A lysine in a loop between two strands is the most distinctive residue of this site, with several parts of the starting binder gathered around it. It belongs to the target, an ArsR/SmtB family metalloregulator transcription factor from Solirubrobacter.

Target sequence: MEVFAALSDPTRRALVSRLAYGPATAGQLADLAAMSRPAVSQHLRILREARAIRGVREGKFIWYELEGTALVEAEHWLRELTERWAVAPTRRVPHPRHKESV

The starting design, a 94-residue minibinder: GISLEEFVEKFKKYSKSWLKEYYGGPYGPKENVDLDDLELSDDDENADVIIYDFLDEYLSDEQIEIIKKEMRQNPEEYTIDKIIRRGFKILEEQ

A model of the two together, with the target as the first chain:
């Protein structure tokens, strides 16, 4: 899933966490992250291409907001993984059930 | 005072510098671009942040809001060039 690569970076996780509280412009996000505008825009492009966020245009402005598709897919995959693990056999079948010693 | 030609040239230099950092940075797009020949297009997804970051050097937040309100009323008519020229007009009126 592309979204996992996008979220591997702590800056991008911070940006996504901020957007969980509502939309923001690239300038507002740059101010929050104490980063240059070009640097934040690099991260926003990665998040948008991974479908973790979307841009909603208002005139010449773009408001960024969370986009749920990729995040929900990642959450579903993780939940299926942990649920299967929780009921998985714990067997470590001993190497051979041979009746003879040695 | 600054002339319109000087103001437009300052914007062009600023936008080139901005784009150079954007494409040349560690998390920038994976494209083969000539970093010395970058130009901002009207449909660039970064146009708004570049324009208003530039204008913030010269105009107050309230003056920039005047431009934003005008643009919202006629969004299809506002190109980058028109926004920069409108910013210069406001600067002249100071």

That lysine is K60, and beside it lies a helical target surface that includes R37, P38, S41 and Q42. All structures and binding effects here are computed rather than measured. Each candidate makes substitutions in the template, the best binder so far, and is compared with it.

## Candidate 1: W18D

W18D scores far below the starting design. In the binder's first helix, W18 rests against target R37, P38 and S41. With aspartate there, the complex cannot be modelled reliably. A negative charge might seem to suit an arginine, but it probably cannot replace the ring's broad packing surface.

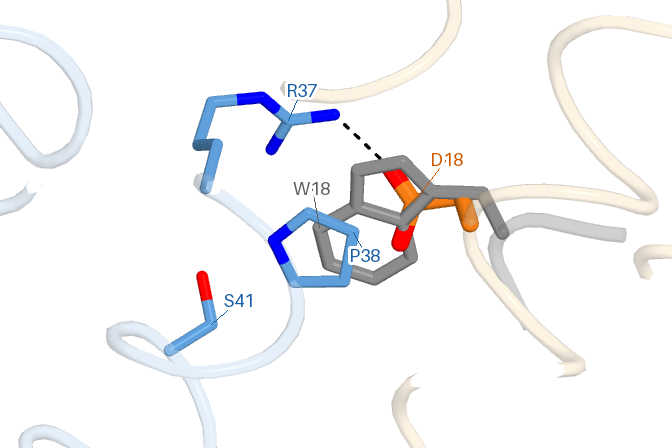
W18D beside target R37, P38 and S41, with the old side chain gray, the new one orange and target residues blue. Here and below, any dashes link polar atoms that lie close in one sampled model; the description keeps to bonds found in a majority of the models.

## Candidate 2: D48G+Y52F

With D48G+Y52F, computed binding goes up. In the second helix, D48 lies against target K60 and F61 and hydrogen-bonds to the I62 backbone; G48 instead makes a backbone-to-backbone hydrogen bond with K60. F52 keeps the tyrosine's contact with target F61, and binder I51 now reaches K60. Glycine may let the helix settle closer, though neither substitution is tested alone. This becomes the template.

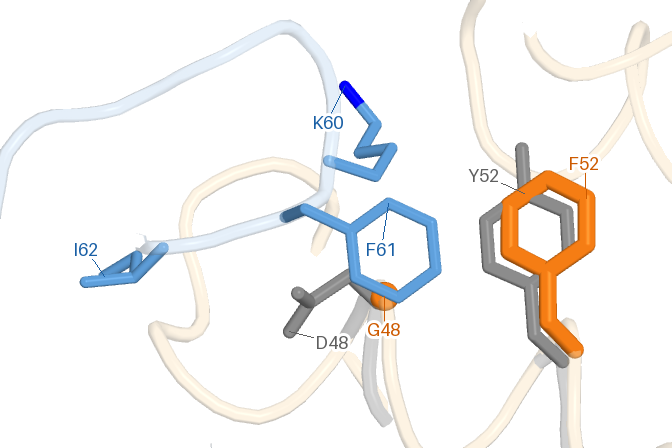
D48G+Y52F with target K60, F61 and I62.

## Candidate 3: W18F+G48Q

Predicted affinity falls sharply with W18F+G48Q. F18 still covers target R37 and P38 but misses S41. Q48 restores the aspartate's old contacts and gives up glycine's backbone bond. Binder I51 loses target K60 and binder Y22 loses P38, while binder R72 gains F61. Either the smaller ring or the added bulk at 48 could be responsible.

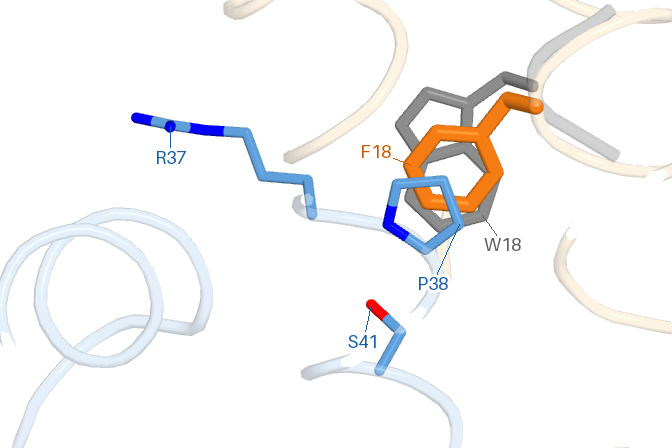
W18F next to target R37, P38 and S41.

## Candidate 4: M71Q

M71Q outperforms the template in silico and replaces it. In the third helix, M71 packs against target G59, K60 and F61. Glutamine stays against G59 and hydrogen-bonds to the backbone of E58 and K60. A loop leaves backbone groups exposed, and an amide can probably satisfy them better than methionine can.

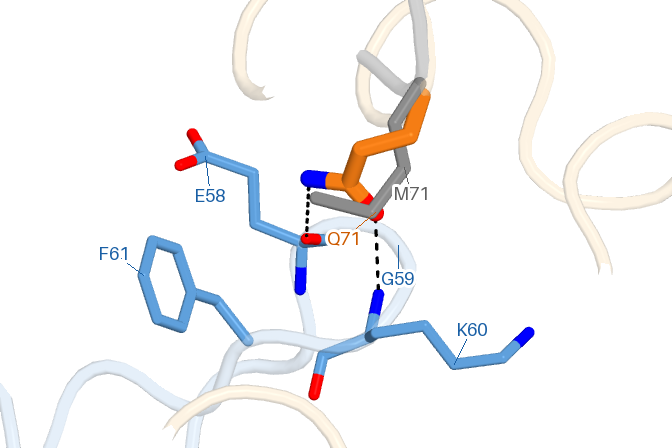
M71Q at target E58, G59, K60 and F61.

## Candidate 5: Y27K+V49Q

Y27K+V49Q is expected to reduce affinity greatly, and no dependable pose emerges. In the template, the loop residue Y27 lies across target Q42, H43 and I46, with a backbone hydrogen bond to R45, while V49 sits against target A26 and R37. Both substitutions put flexible polar chains at packing positions, and either could be costly.

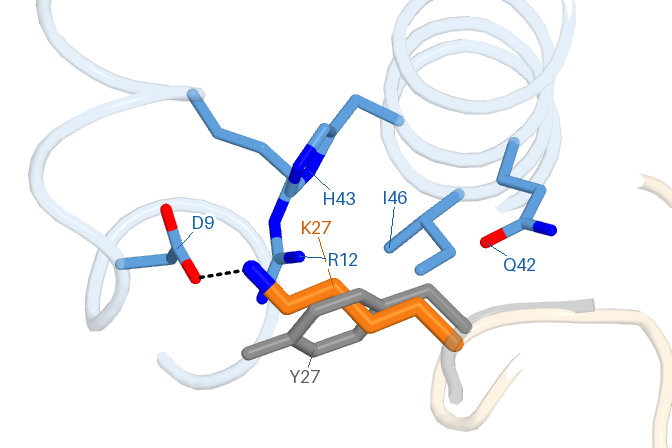
Y27K among target D9, R12, Q42, H43 and I46.

## Candidate 6: E45F+A47R

Computed binding goes down with E45F+A47R. The binder's loop residue E45 forms a salt bridge with target R48; phenylalanine trades it for packing against R48, R57, I62 and Y64. Arginine at 47 puts positive charge near target R57 and K60, and binder D42 loses its salt bridge to K60. The poorer charge match plausibly outweighs the added packing.

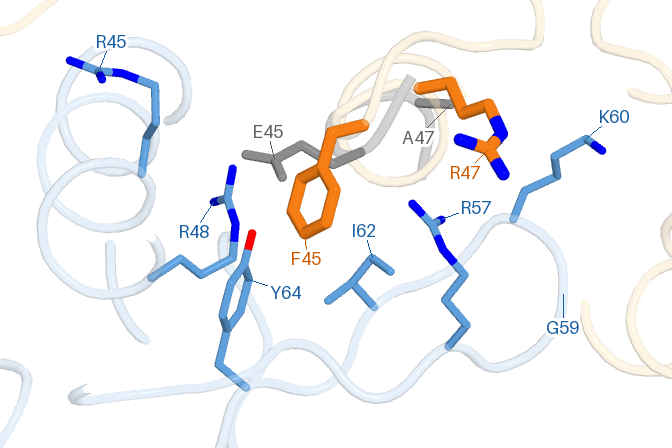
E45F+A47R with target R48, R57, K60, I62 and Y64.

## Candidate 7: W18V+Y27L

W18V+Y27L underperforms by a wide margin in silico, with no trustworthy placement of the binder. It removes the rings that cover target R37, P38 and S41 (W18) and Q42, H43 and I46 (Y27). Both replacements are hydrophobic, so size or flat shape probably matters in at least one of these positions.

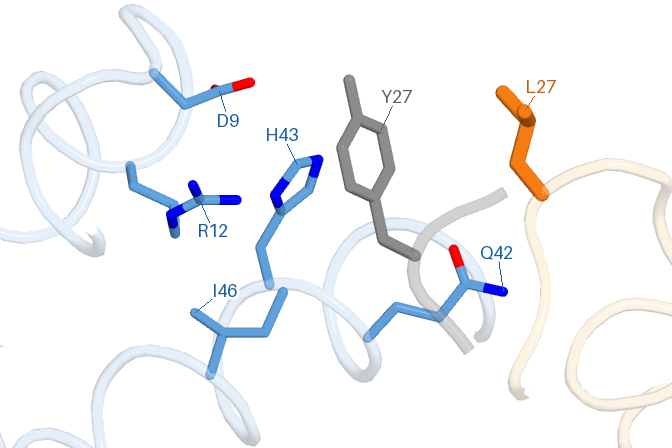
Y27L, laid onto the template's pose, near target Q42, H43 and I46.

## Candidate 8: D44P+Q71K

For D44P+Q71K, predicted affinity falls steeply and the pose is uncertain. Binder D44 only grazes target R57, but proline could reshape the loop that carries D42 and E45. Lysine at 71 replaces the amide bonded to the target backbone and may bring like charge near K60. The two effects cannot be separated.

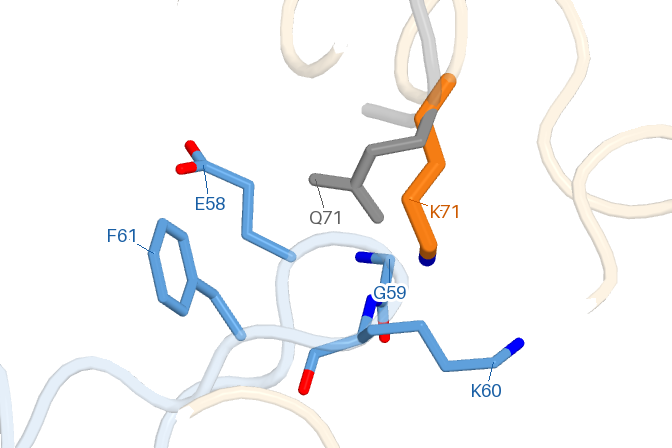
Q71K, overlaid on the template's pose, at target E58, G59, K60 and F61.

## Candidate 9: Q71E+I80M

Q71E+I80M scores about level with the template, which stays. E71 keeps a hydrogen bond to the target K60 backbone and packs against G59 and K60, but loses the bond to E58. In the fourth helix, M80 only brushes K60, where isoleucine packs against it; binder D42 and I51 also lose their packing there. A negative charge near the lysine may offset these losses.

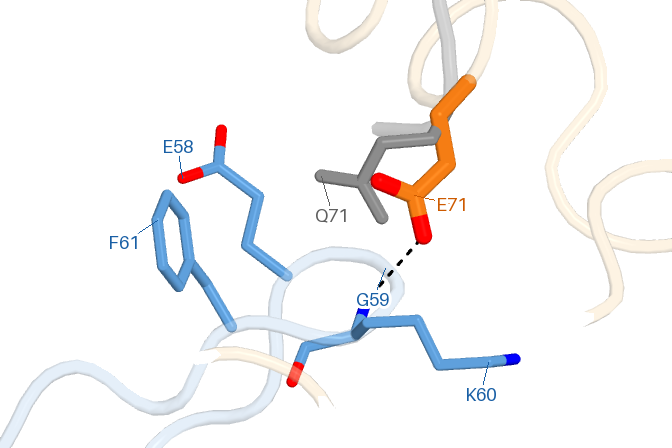
Q71E alongside target E58, G59, K60 and F61.

## Candidate 10: V8I

V8I leaves computed binding essentially unchanged and is not kept. Neither side chain at this first-helix position makes lasting contact with the target, so an extra methylene has little to offer the interface.

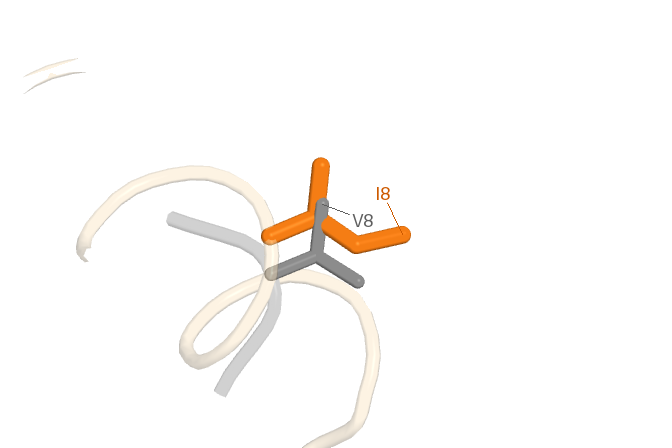
V8I, with no target residue close enough to draw.

## Candidate 11: Q71Y+R72M

Q71Y+R72M scores below the template. Y71 packs against target G59 and F61 without glutamine's hydrogen bonds. M72 still touches target E58 but cannot form arginine's salt bridge, and binder I83 loses contact with K60. Packing alone appears a poor exchange for polar pairing along this edge of the loop.

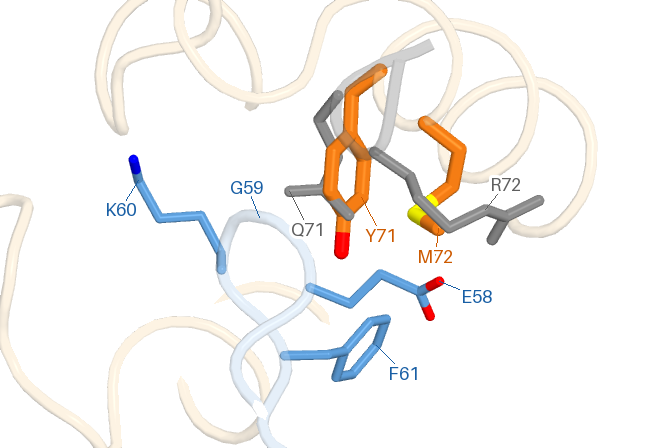
Q71Y+R72M facing target E58, G59, K60 and F61.

## Candidate 12: P29R+I80Q

A large fall in predicted affinity follows P29R+I80Q. Binder P29 rests on target R45, whereas arginine finds no stable partner, and neighbouring G28 loses its backbone hydrogen bond to R45. Q80 scarcely reaches target K60. Proline may hold its loop in shape, but the lost isoleucine could also contribute.

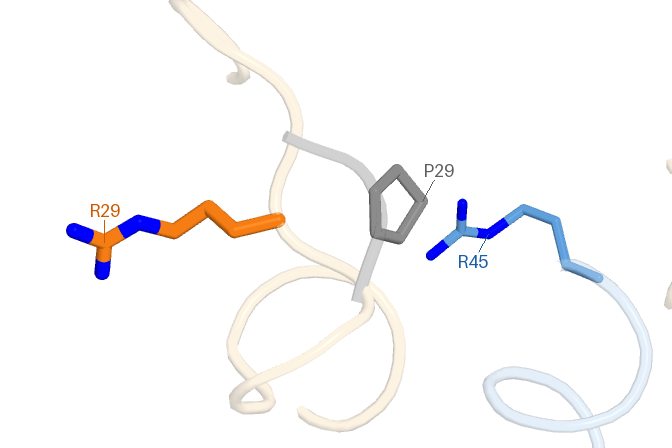
P29R near target R45.

## Candidate 13: Y22K+Q71I

Y22K+Q71I scores far below the template and yields no reliable pose. In the first helix, Y22 covers target P38, S41 and Q42, with a backbone hydrogen bond to Q42. Lysine removes that ring and adds positive charge facing an arginine-rich surface. Isoleucine's side chain cannot make Q71's hydrogen bonds, so both halves of the interface may suffer.

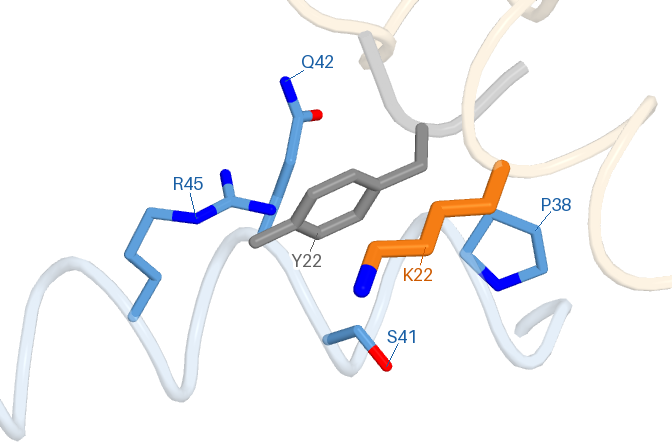
Y22K beside target P38, S41, Q42 and R45.

## Candidate 14: I51D

Computed binding goes down sharply with I51D. Isoleucine in the second helix packs against target K60, which aspartate hardly reaches. Binder G48 also loses its backbone bond to K60, D42 its packing there, and N46 its hydrogen bond to target S41. Lysine has a long hydrocarbon stem beneath its charged tip, and position 51 seems to need a nonpolar side chain to meet it.

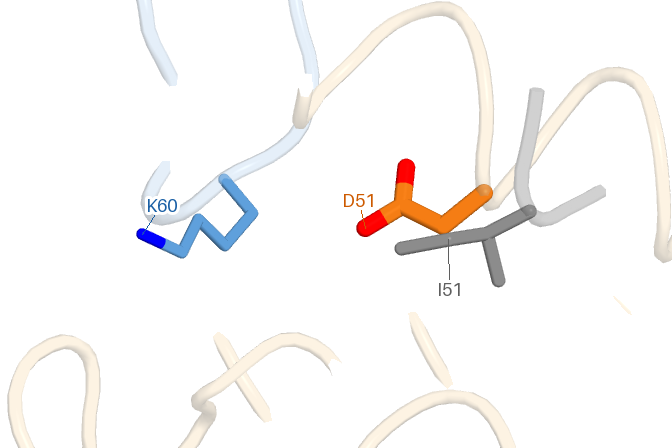
I51D next to target K60.

## Candidate 15: P29W+D42W

P29W+D42W is expected to reduce affinity substantially. W29 gives up proline's contact with target R45 and only skims Q42. Binder G28 again loses its backbone bond to R45, and binder E21 loses one to Q42. W42 packs against target K60 but cannot form aspartate's salt bridge. A distorted loop, a lost charge pair or both could explain the result.

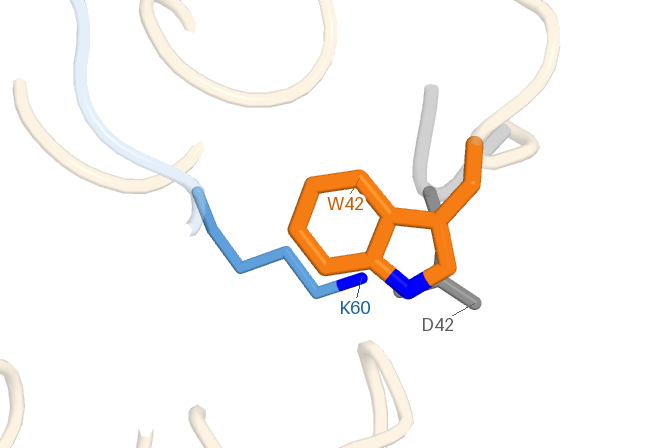
D42W against target K60.

## Candidate 16: W18F

On its own, W18F scores about the same as the template and is not adopted. Phenylalanine keeps target R37 and P38 covered, so the lost S41 contact appears dispensable. This points to G48Q as the likelier cause of the drop in candidate 3, although that template did not yet carry M71Q.

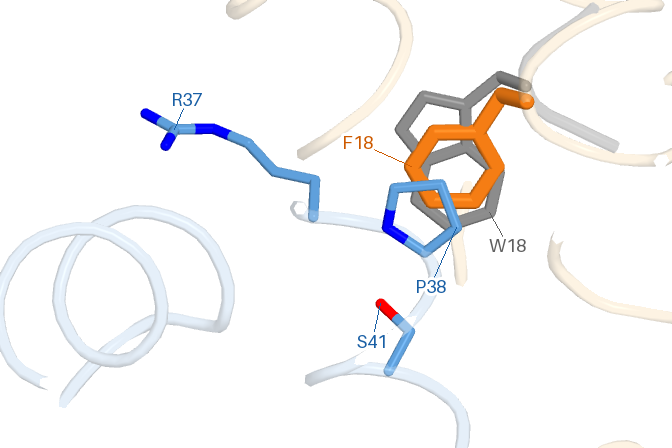
W18F with target R37, P38 and S41.

## Candidate 17: Y22H+Y27E

Predicted affinity falls a long way with Y22H+Y27E, and the binder has no well-defined pose. The template's tyrosines together span the target from P38 to I46, both touching Q42. Histidine is smaller and more polar, and glutamate has no ring. Lost packing is the likely cost, though its division between the positions is unknown.

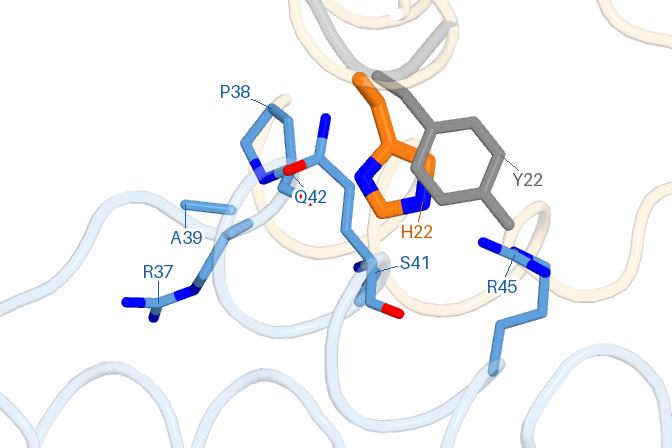
Y22H, placed on the template's pose, near target P38, S41, Q42 and R45.

## Candidate 18: A47D+K89E

A47D+K89E is expected to enhance affinity and becomes the template. In the second helix, A47 only grazes target K60, while D47 forms salt bridges with both R57 and K60. Binder E45 gains a backbone hydrogen bond to R57 and F52 reaches K60, although G48's backbone bond, D42's packing and N46's bond to S41 disappear. Position 89 has no lasting target contact before or after. The new salt bridges are the natural explanation, but E89 may also help by making the binder more negative.

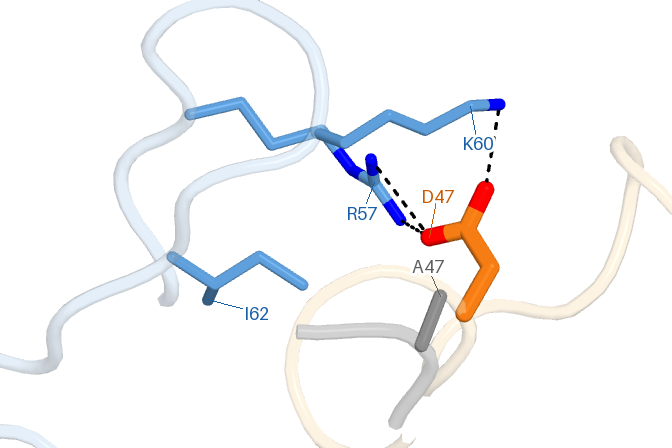
A47D with target R57, K60 and I62.

## Candidate 19: E45K

E45K underperforms heavily in silico. Glutamate forms a salt bridge with target R48 and a backbone hydrogen bond with R57, whereas lysine holds no lasting contact. Reversing the charge probably turns attraction to these arginines into repulsion.

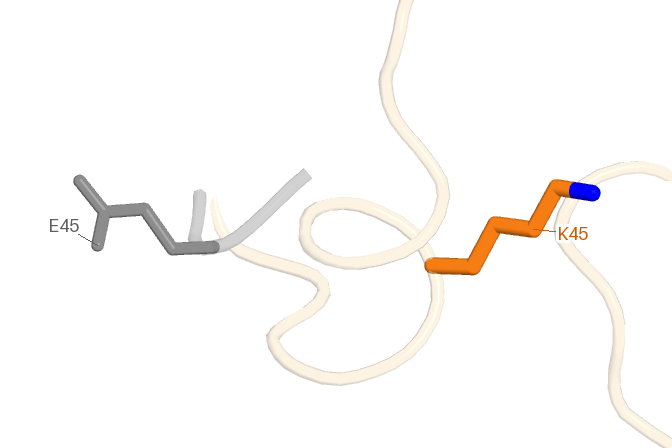
E45K, with the old binder laid onto the new pose and no target residue close enough to draw.

## The design and its target

The best design is candidate 18, carrying A47D+D48G+Y52F+M71Q+K89E. It scores far above the starting design, and its interface is predicted with confidence.

Final sequence: GISLEEFVEKFKKYSKSWLKEYYGGPYGPKENVDLDDLELSDDDENDGVIIFDFLDEYLSDEQIEIIKKEQRQNPEEYTIDKIIRRGFEILEEQ

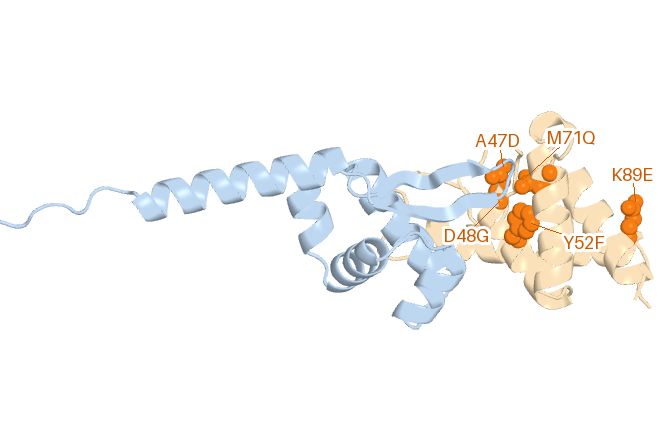
The final complex, with the target pale blue, the binder pale orange and side chains that differ from the start as orange spheres.

On the target's helical surface, the predictions favor aromatic cover. Binder position 18 accepts tryptophan or phenylalanine over R37 and P38. Y22 and Y27 around target Q42, and P29 against R45, look worth keeping, although they were only replaced in paired substitutions.

Around target K60, the predictions favor matching each part of the loop separately. Binder I51 and F52 supply nonpolar packing, with glycine at 48 apparently leaving room. Acidic side chains meet the positive charges: binder D42 with K60, D47 with R57 and K60, and E45 with R48. Binder Q71 hydrogen-bonds to the loop's backbone, with glutamate apparently tolerated there, and R72 pairs with target E58.

The predictions argue against positive charge at binder positions 45 and 47, added bulk at 48, and trading the interface's rings or polar pairs for aliphatic side chains. They also argue against adding acid merely because a basic residue is near: aspartate appears to suit position 47, where it forms salt bridges, but sharply lowers predicted affinity at 18 and 51, where it replaces packing.